Target, UPF0235 protein DRJ31_04150 from a Candidatus Verstraetearchaeota archaeon: MGFVEDLGKAVRVKVCVKPQSGEDRFSLEGDELVYYTVEPLVKGRANASLVKALTKTLKVPREHVNIIYGVRDSVKVVEVRGVTVEEVKKRLLEALKKL

Starting binder, a 120-residue nanobody (VHH): QVQLQESGGGLVQPGGSLRLSCAASGSISSSNEMGWYRQTPGNQRELVATINFLDLTEYADSLKGRFTISRENAENTVYLQMNSLKPEDTAIYYCKYDGNVLRPGSPDYWGQGTQVTVSS

In silico complex, binder last:
């Protein structure tokens, strides 16, 4: 599964954002991580929702979560510091198990 | 339906090494977990190691450092590298496939087992 990449000093998470949904949640669709949000994909609102969801899920400070690619696209790469790749995987798996 | 083909067991001296393989075929899911369990006569199967679709691993505490589970990038094959083998590692080793770790209730599949014997 290729949506989590270990860079040593940081972890990258690839996620497809689907805006204007009925809820905020993570989902696994095929081999891809998907984030649904009620927010629209305008003026950074969906981006802010994704970052907030990742800070809560990964238990890291907001300043450690940065969208480094795809700021204006539905498919985004997020870089996270202050957490190991193993911890990121475990916490994403827990989020994926929620209904 | 999933079929599992185990290989790599055999007879080895104490301190030796073996590498077990388990190849899965059939209806392979993307959110699976595979693993190894072992069984001695008169006892229940016990966990040895698991690896899931995120490459997260778990090991029985007593086996950490000696055994390593891994997965090939060609996906449907897992390996158990067993080092520093001891007579107490003698058992039948079974491969297990769990097709959906995100939703309980998916069927488990088991291999037929491969014998590992560690004796001088």
């Amino acid at each position: 599964m290729g949506f989590v990449e270990d860079l040593g000093k940081a972890v990258r998470v690839k996620v497809c954002v689907k805006p204007q949904s009925g809820e905020d949640r993570f989902s696994l669709e095929g081999d891809e991580l998907v984030y649904y949000t009620v927010e629209p994909l305008v003026k950074g609102r969906a981006n802010a929702s994704l970052v907030k969801a990742l800070t809560k899920t990964l238990k890291v400070p907001r300043e450690h979560v940065n969208i480094i690619y795809g700021v204006r696209d539905s498919v985004k790469v997020v870089e996270v510091r202050g957490v190991t790749v193993e911890e990121v995987k475990k916490r994403l798996l827990e989020a994926l198990k929620k209904l | 339906q999933v079929q599992l083909q185990e290989s790599g067991g055999g007879l080895v001296q104490p301190g030796g090494s073996l590498r077990l393989s388990c190849a899965a075929s059939g209806s392979i899911s993307s959110s699976n977990e595979m693993g190894w369990y072992r069984q001695t006569p008169g006892n229940q199967r016990e966990l040895v190691a698991t690896i899931n679709f995120l490459d997260l691993t778990e090991y029985a505490d007593s086996l950490k450092g000696r055994f390593t589970i891994s997965r090939e990038n060609a996906e449907n094959t897992v390996y158990l590298q067993m080092n520093s083998l001891k007579p107490e590692d003698t058992a039948i080793y079974y491969c297990k496939y769990d097709g959906n770790v995100l939703r309980p209730g998916s069927p488990d599949y088991w291999g037929q087992g491969t014998q590992v014997t560690v004796s001088s």

Numbering is sequential along each chain and follows no antibody scheme. The site combines a target helix bearing Glu86, Lys89, Lys90, Leu93 and Leu96 with strand residue Leu28 and loop residues Phe3 and Gly30. The starting binder meets it through Ser30 in CDR1, Phe53, Leu54 and Leu56 in CDR2, and Leu102 in CDR3. All structures and outcomes are computed rather than measured. Each variant is made from, and compared with, the best design so far, called the parent sequence.

## Variant 1: p.Leu56Ile

For the p.Leu56Ile variant, the interface is predicted to be far weaker. In the parent sequence, binder Leu56 rests against target Glu86, Lys89 and Lys90, whose side chains offer hydrocarbon stems beneath their charged tips. With isoleucine, no reliable pose emerges. Both residues are hydrophobic and equal in size, so the position of the branch may be what matters.

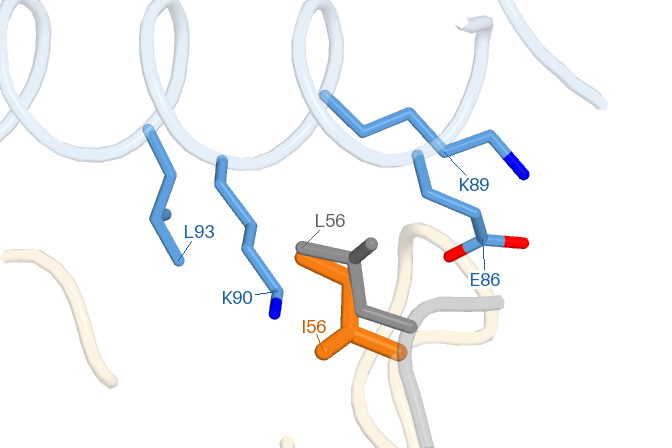
Binder p.Leu56Ile near target Glu86, Lys89, Lys90 and Leu93, with the old side chain in gray, the new one in orange and target residues in blue. These views use one predicted model apiece and draw its polar contacts as dashes; the description keeps to bonds found in a majority of the models.

## Variant 2: p.Ser30Gly/p.Leu54Val

Carrying p.Ser30Gly/p.Leu54Val, the modelled complex appears far less stable than that of the parent sequence, and the binder cannot be placed with confidence. Binder Ser30 normally hydrogen-bonds to the backbone of target Gly30, while Leu54 contacts target Phe3 and Lys89 and hydrogen-bonds to Lys89 through its own backbone. Glycine removes the hydroxyl and valine shortens the hydrophobic reach. Either or both could be responsible.

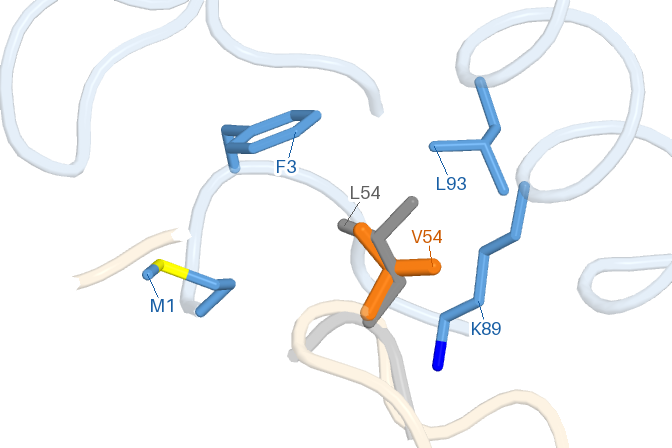
Binder p.Leu54Val, overlaid on the parent pose, with target Met1, Phe3, Lys89 and Leu93.

## Variant 3: p.Leu56Gln

The p.Leu56Gln change is likely a large setback, with no dependable pose predicted. Glutamine might seem suited to the charges of target Glu86, Lys89 and Lys90, but its polar amide is probably a poor substitute for leucine's methyl groups against their nonpolar stems.

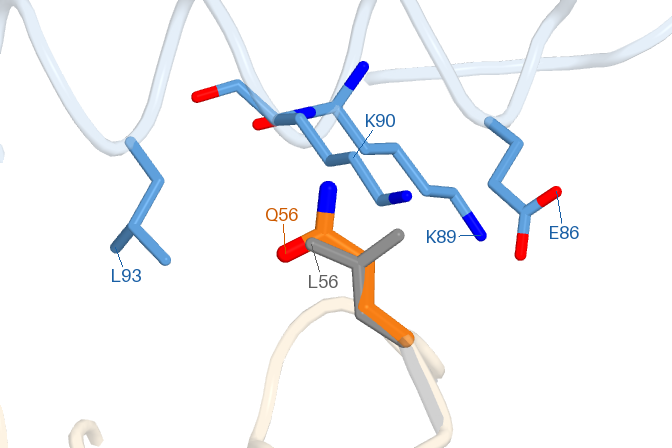
Binder p.Leu56Gln, overlaid on the parent pose, with target Glu86, Lys89, Lys90 and Leu93.

## Variant 4: p.Phe53Pro

Against the target, the p.Phe53Pro form is predicted to perform far worse than the parent sequence. Binder Phe53 lies against target Leu28 and Leu93, bridging strand and helix, whereas the variant has no well-defined placement. Proline removes the aromatic ring and restricts the backbone, which plausibly costs hydrophobic contact and distorts CDR2.

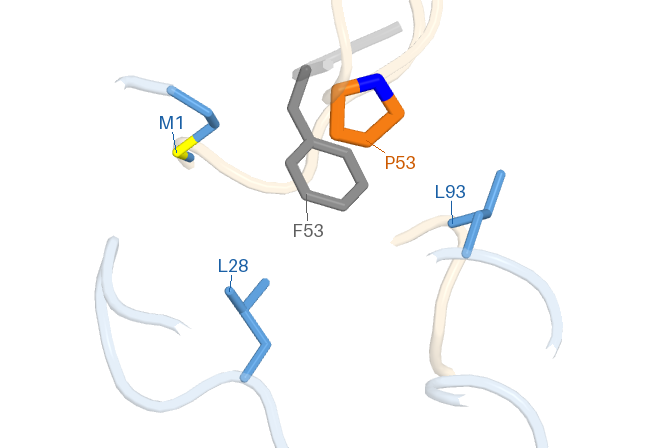
Binder p.Phe53Pro, overlaid on the parent pose, with target Met1, Leu28 and Leu93.

## Variant 5: p.Leu56Val

Predicted binding strength for the p.Leu56Val variant is far lower than for the parent sequence, and the pose is uncertain. Valine branches next to the backbone, as isoleucine does, and is shorter than leucine. It probably cannot reproduce leucine's fit against target Glu86, Lys89 and Lys90.

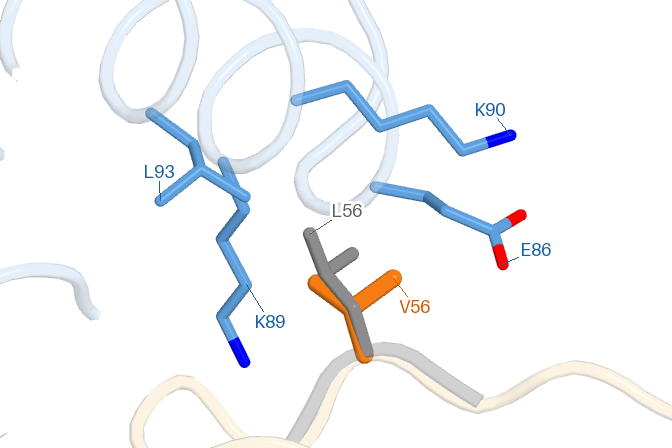
Binder p.Leu56Val, overlaid on the parent pose, with target Glu86, Lys89, Lys90 and Leu93.

## Variant 6: p.Val101Ile

For the p.Val101Ile variant, the modelled interface is stronger. Binder Val101, in CDR3, only grazes target Leu93 and Lys97, whereas Ile101 sits firmly against Leu93. The added carbon appears to close a gap to this hydrophobic helix residue while preserving valine's branching. The variant becomes the parent sequence.

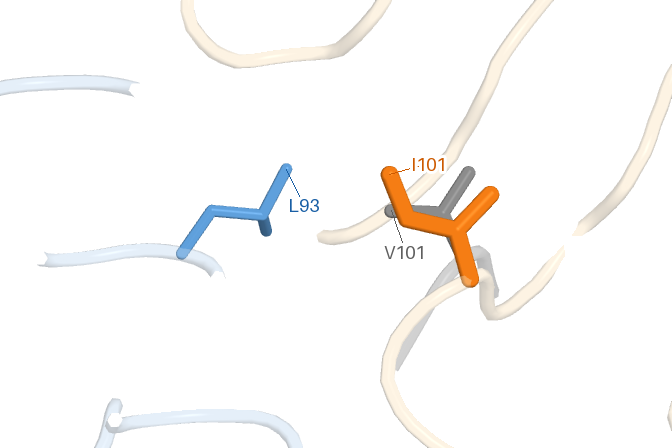
Binder p.Val101Ile beside target Leu93.

## Variant 7: p.Leu56Ile

Carrying p.Leu56Ile, now alongside Ile101, the computed complex appears less stable than that of the parent sequence. This time a pose is obtained. Binder Ile56 keeps target Lys89 and Lys90 but loses Glu86, and Ile101 no longer packs against target Leu93. The altered branching may shift the binder enough to disturb CDR3, and the change is discarded.

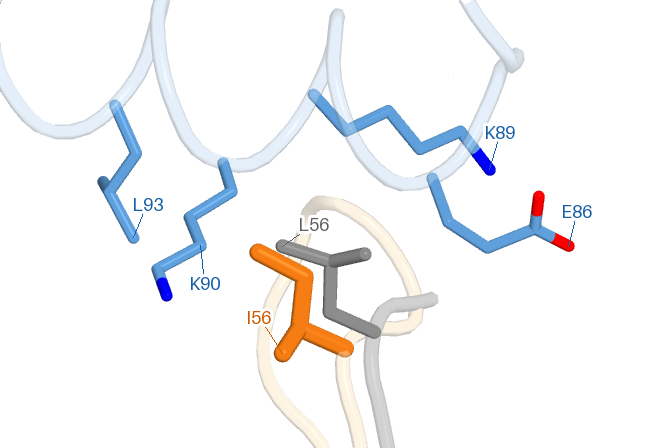
Binder p.Leu56Ile with target Glu86, Lys89, Lys90 and Leu93.

## Variant 8: p.Ser30Asp

The p.Ser30Asp change is likely neutral for predicted binding. Binder Ser30 hydrogen-bonds to the backbone of target Gly30, and Asp30 touches the same residue without that bond. The bond therefore seems dispensable here, at least when another contact takes its place. The parent sequence keeps Ser30.

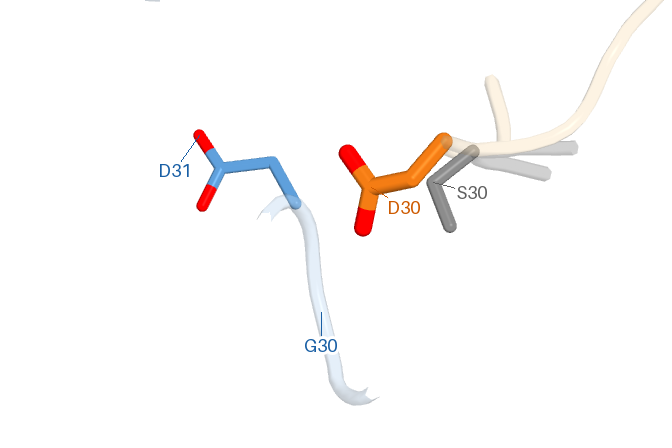
Binder p.Ser30Asp near target Gly30 and Asp31.

## Variant 9: p.Ser29Asn/p.Asp108Ala

Against the target, the p.Ser29Asn/p.Asp108Ala form is predicted to perform better than the parent sequence. Neither binder position, 29 in CDR1 or 108 in CDR3, makes a persistent target contact before or after, so the contacts do not explain the gain. Loop conformation or the loss of a negative charge could contribute, but neither change can be credited alone. Both are carried forward.

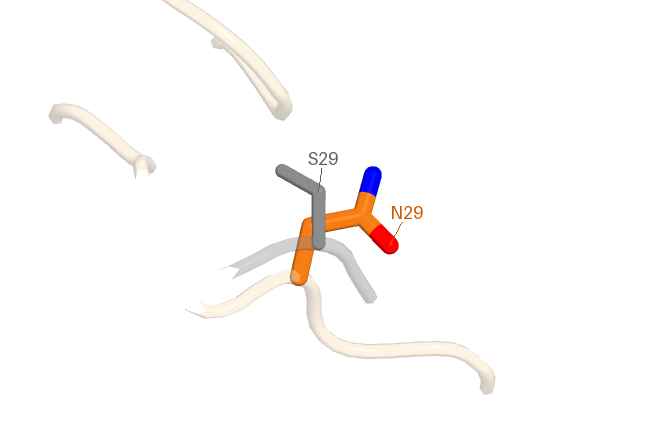
Binder p.Ser29Asn, with no target residue close enough to be drawn.

## Variant 10: p.Leu54His

Predicted binding strength for the p.Leu54His variant is far lower than for the parent sequence. Binder Leu54 by now contacts target Leu93 as well as Phe3 and Lys89, and retains its backbone hydrogen bond to Lys89. Histidine yields no credible pose. Its flat, polar ring probably fits these largely hydrophobic surroundings poorly.

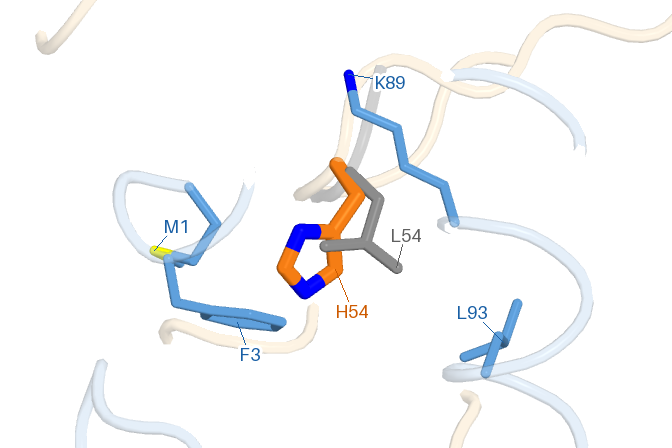
Binder p.Leu54His, overlaid on the parent pose, with target Met1, Phe3, Lys89 and Leu93.

## Variant 11: p.Ser31Leu

For the p.Ser31Leu variant, the interface is predicted to be weaker. Binder Ser31 only brushes target Leu28, and Leu31 packs against it, but neighbouring Ser30 loses its hydrogen bond to the backbone of target Gly30. The new hydrophobic contact apparently fails to offset a disturbance of CDR1. Since p.Ser30Asp loses the same bond at no evident cost, that loss may be only part of the explanation.

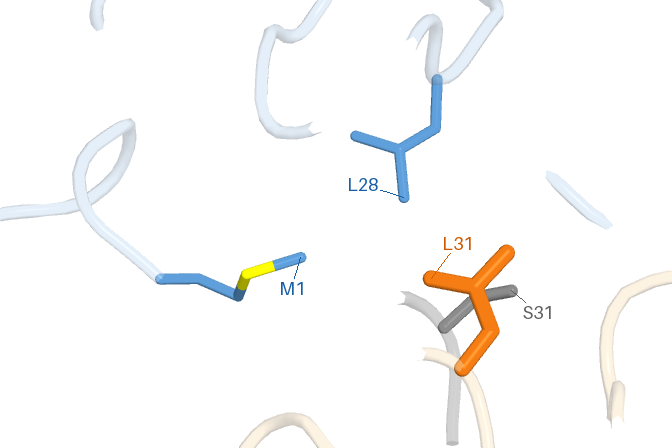
Binder p.Ser31Leu with target Met1 and Leu28.

## Variant 12: p.Ser31Tyr

Carrying p.Ser31Tyr, the modelled complex appears more stable than that of the parent sequence. Like leucine, binder Tyr31 turns a marginal contact with target Leu28 into real packing, and Ser30 again loses its hydrogen bond. Tyrosine, however, forms its own bond to the backbone of target Gly30, presumably through its hydroxyl. Supplying both a ring for Leu28 and a polar link to the loop likely sets it apart from leucine. The variant becomes the parent sequence.

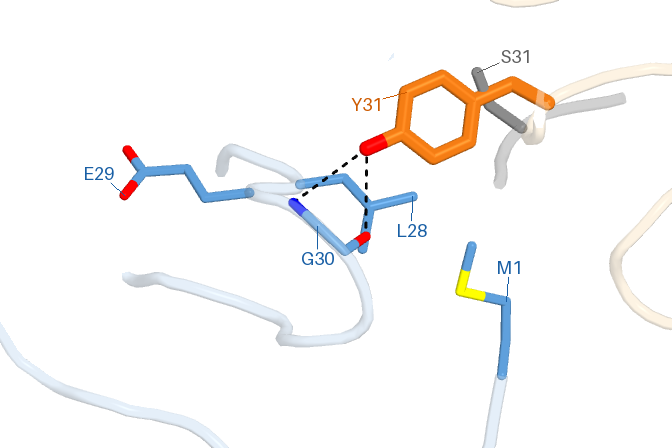
Binder p.Ser31Tyr with target Met1, Leu28, Glu29 and Gly30.

## Variant 13: p.Phe53Trp

The p.Phe53Trp change is likely a large setback, as the predicted complex has no trustworthy pose. In the parent sequence, binder Phe53 is now bordered by target Met1, Leu28 and Leu93. Tryptophan remains aromatic, but its larger ring system may not fit among them. Together with the proline result, this suggests a space closely matched to phenylalanine.

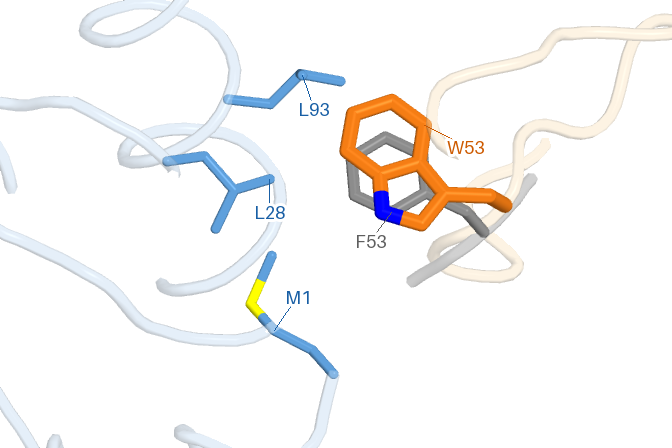
Binder p.Phe53Trp, overlaid on the parent pose, with target Met1, Leu28 and Leu93.

## Variant 14: p.Ile101Gly

Against the target, the p.Ile101Gly form is predicted to perform far worse than the parent sequence, with no convincing placement. Glycine removes the binder side chain that covers target Leu93 and may also make CDR3 more flexible. The order of isoleucine, then valine, then glycine is consistent with a need for hydrophobic bulk here.

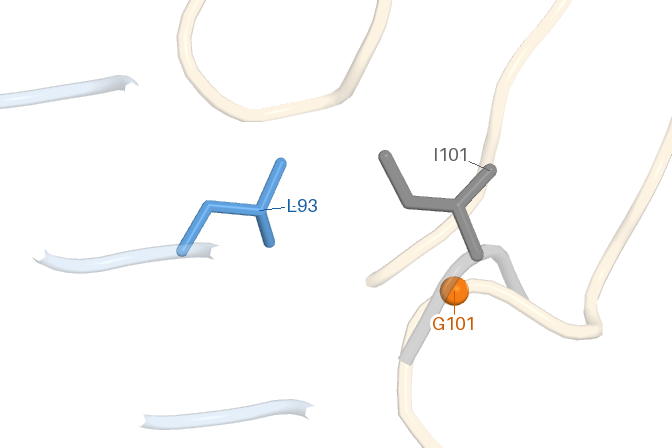
Binder p.Ile101Gly, overlaid on the parent pose, with target Leu93.

## Variant 15: p.Leu56Tyr

Predicted binding strength for the p.Leu56Tyr variant is far lower than for the parent sequence, and the binder finds no clear pose. Tyrosine can lie along lysine side chains, but its long, rigid ring may not fit where Leu56 meets target Glu86, Lys89 and Lys90. The position seems to select for leucine's shape as well as its nonpolar character.

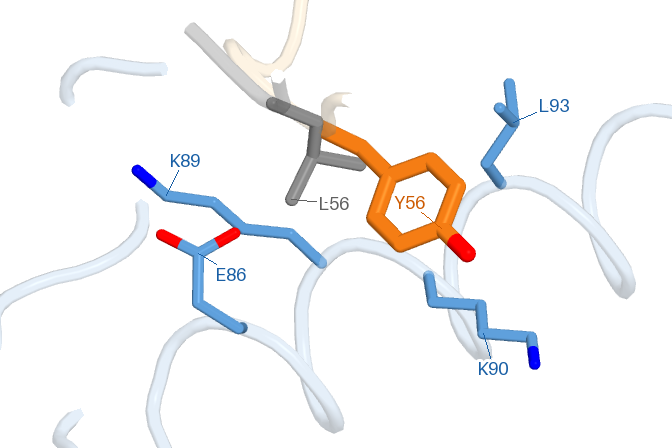
Binder p.Leu56Tyr, overlaid on the parent pose, with target Glu86, Lys89, Lys90 and Leu93.

## Variant 16: p.Leu56Asn/p.Leu102Tyr

For the p.Leu56Asn/p.Leu102Tyr variant, the interface is predicted to be far weaker, with no reliable pose. Asparagine puts a polar amide where binder Leu56 meets target Glu86, Lys89 and Lys90, and tyrosine enlarges binder Leu102, which contacts target Leu28. Given the glutamine result, Asn56 could suffice to explain the loss, but the effect of Tyr102 alone is unknown.

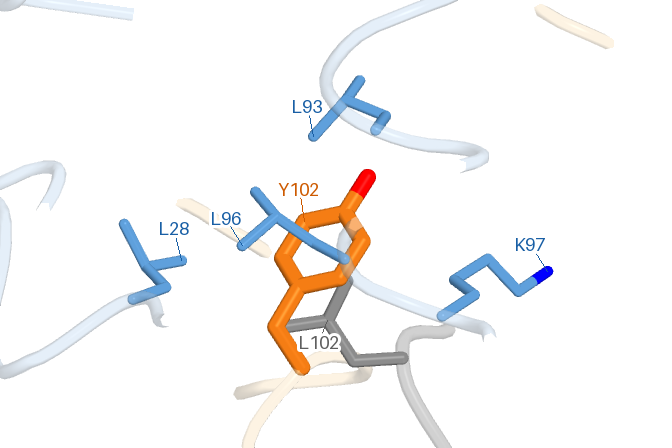
Binder p.Leu102Tyr, overlaid on the parent pose, with target Leu28, Leu93, Leu96 and Lys97.

## Final design and site preferences

The best design overall is variant 12, which carries p.Ser29Asn/p.Ser31Tyr/p.Val101Ile/p.Asp108Ala relative to the start. It is predicted to bind far better than the starting nanobody, and its interface is modelled with confidence.

Final sequence: QVQLQESGGGLVQPGGSLRLSCAASGSINSYNEMGWYRQTPGNQRELVATINFLDLTEYADSLKGRFTISRENAENTVYLQMNSLKPEDTAIYYCKYDGNILRPGSPAYWGQGTQVTVSS

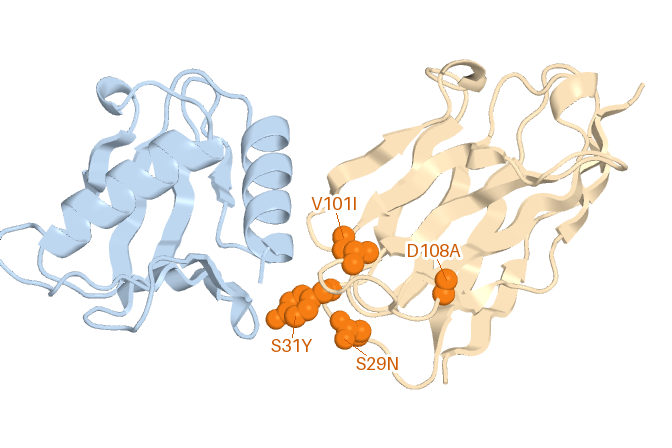
The whole final complex, with the target in pale blue, the binder in pale orange and side chains that differ from the start as orange spheres.

The predictions favor a closely fitted hydrophobic surface over target Leu28 and Leu93, anchored by the original CDR2 residues. Binder Phe53 spans target Met1, Leu28 and Leu93. Binder Leu54 covers target Met1, Phe3, Lys89 and Leu93 and makes a backbone hydrogen bond to Lys89, while Leu56 lies against target Glu86, Lys89 and Lys90.

The predicted gains come from outside CDR2. Position 101 favors a hydrophobic side chain long enough to reach target Leu93, as isoleucine is, next to Leu102 on target Leu28. Position 31 favors tyrosine, which both packs against target Leu28 and hydrogen-bonds to the Gly30 backbone. Position 30 tolerates aspartate, and Asn29 with Ala108 helps as a pair for reasons the contacts do not reveal.

The predictions argue against glycine at binder position 101, leucine at 31, proline or tryptophan at 53, and histidine at 54. At 56 they disfavor every replacement tried, whether polar, aromatic or branched next to the backbone, even though the neighbouring target residues are charged.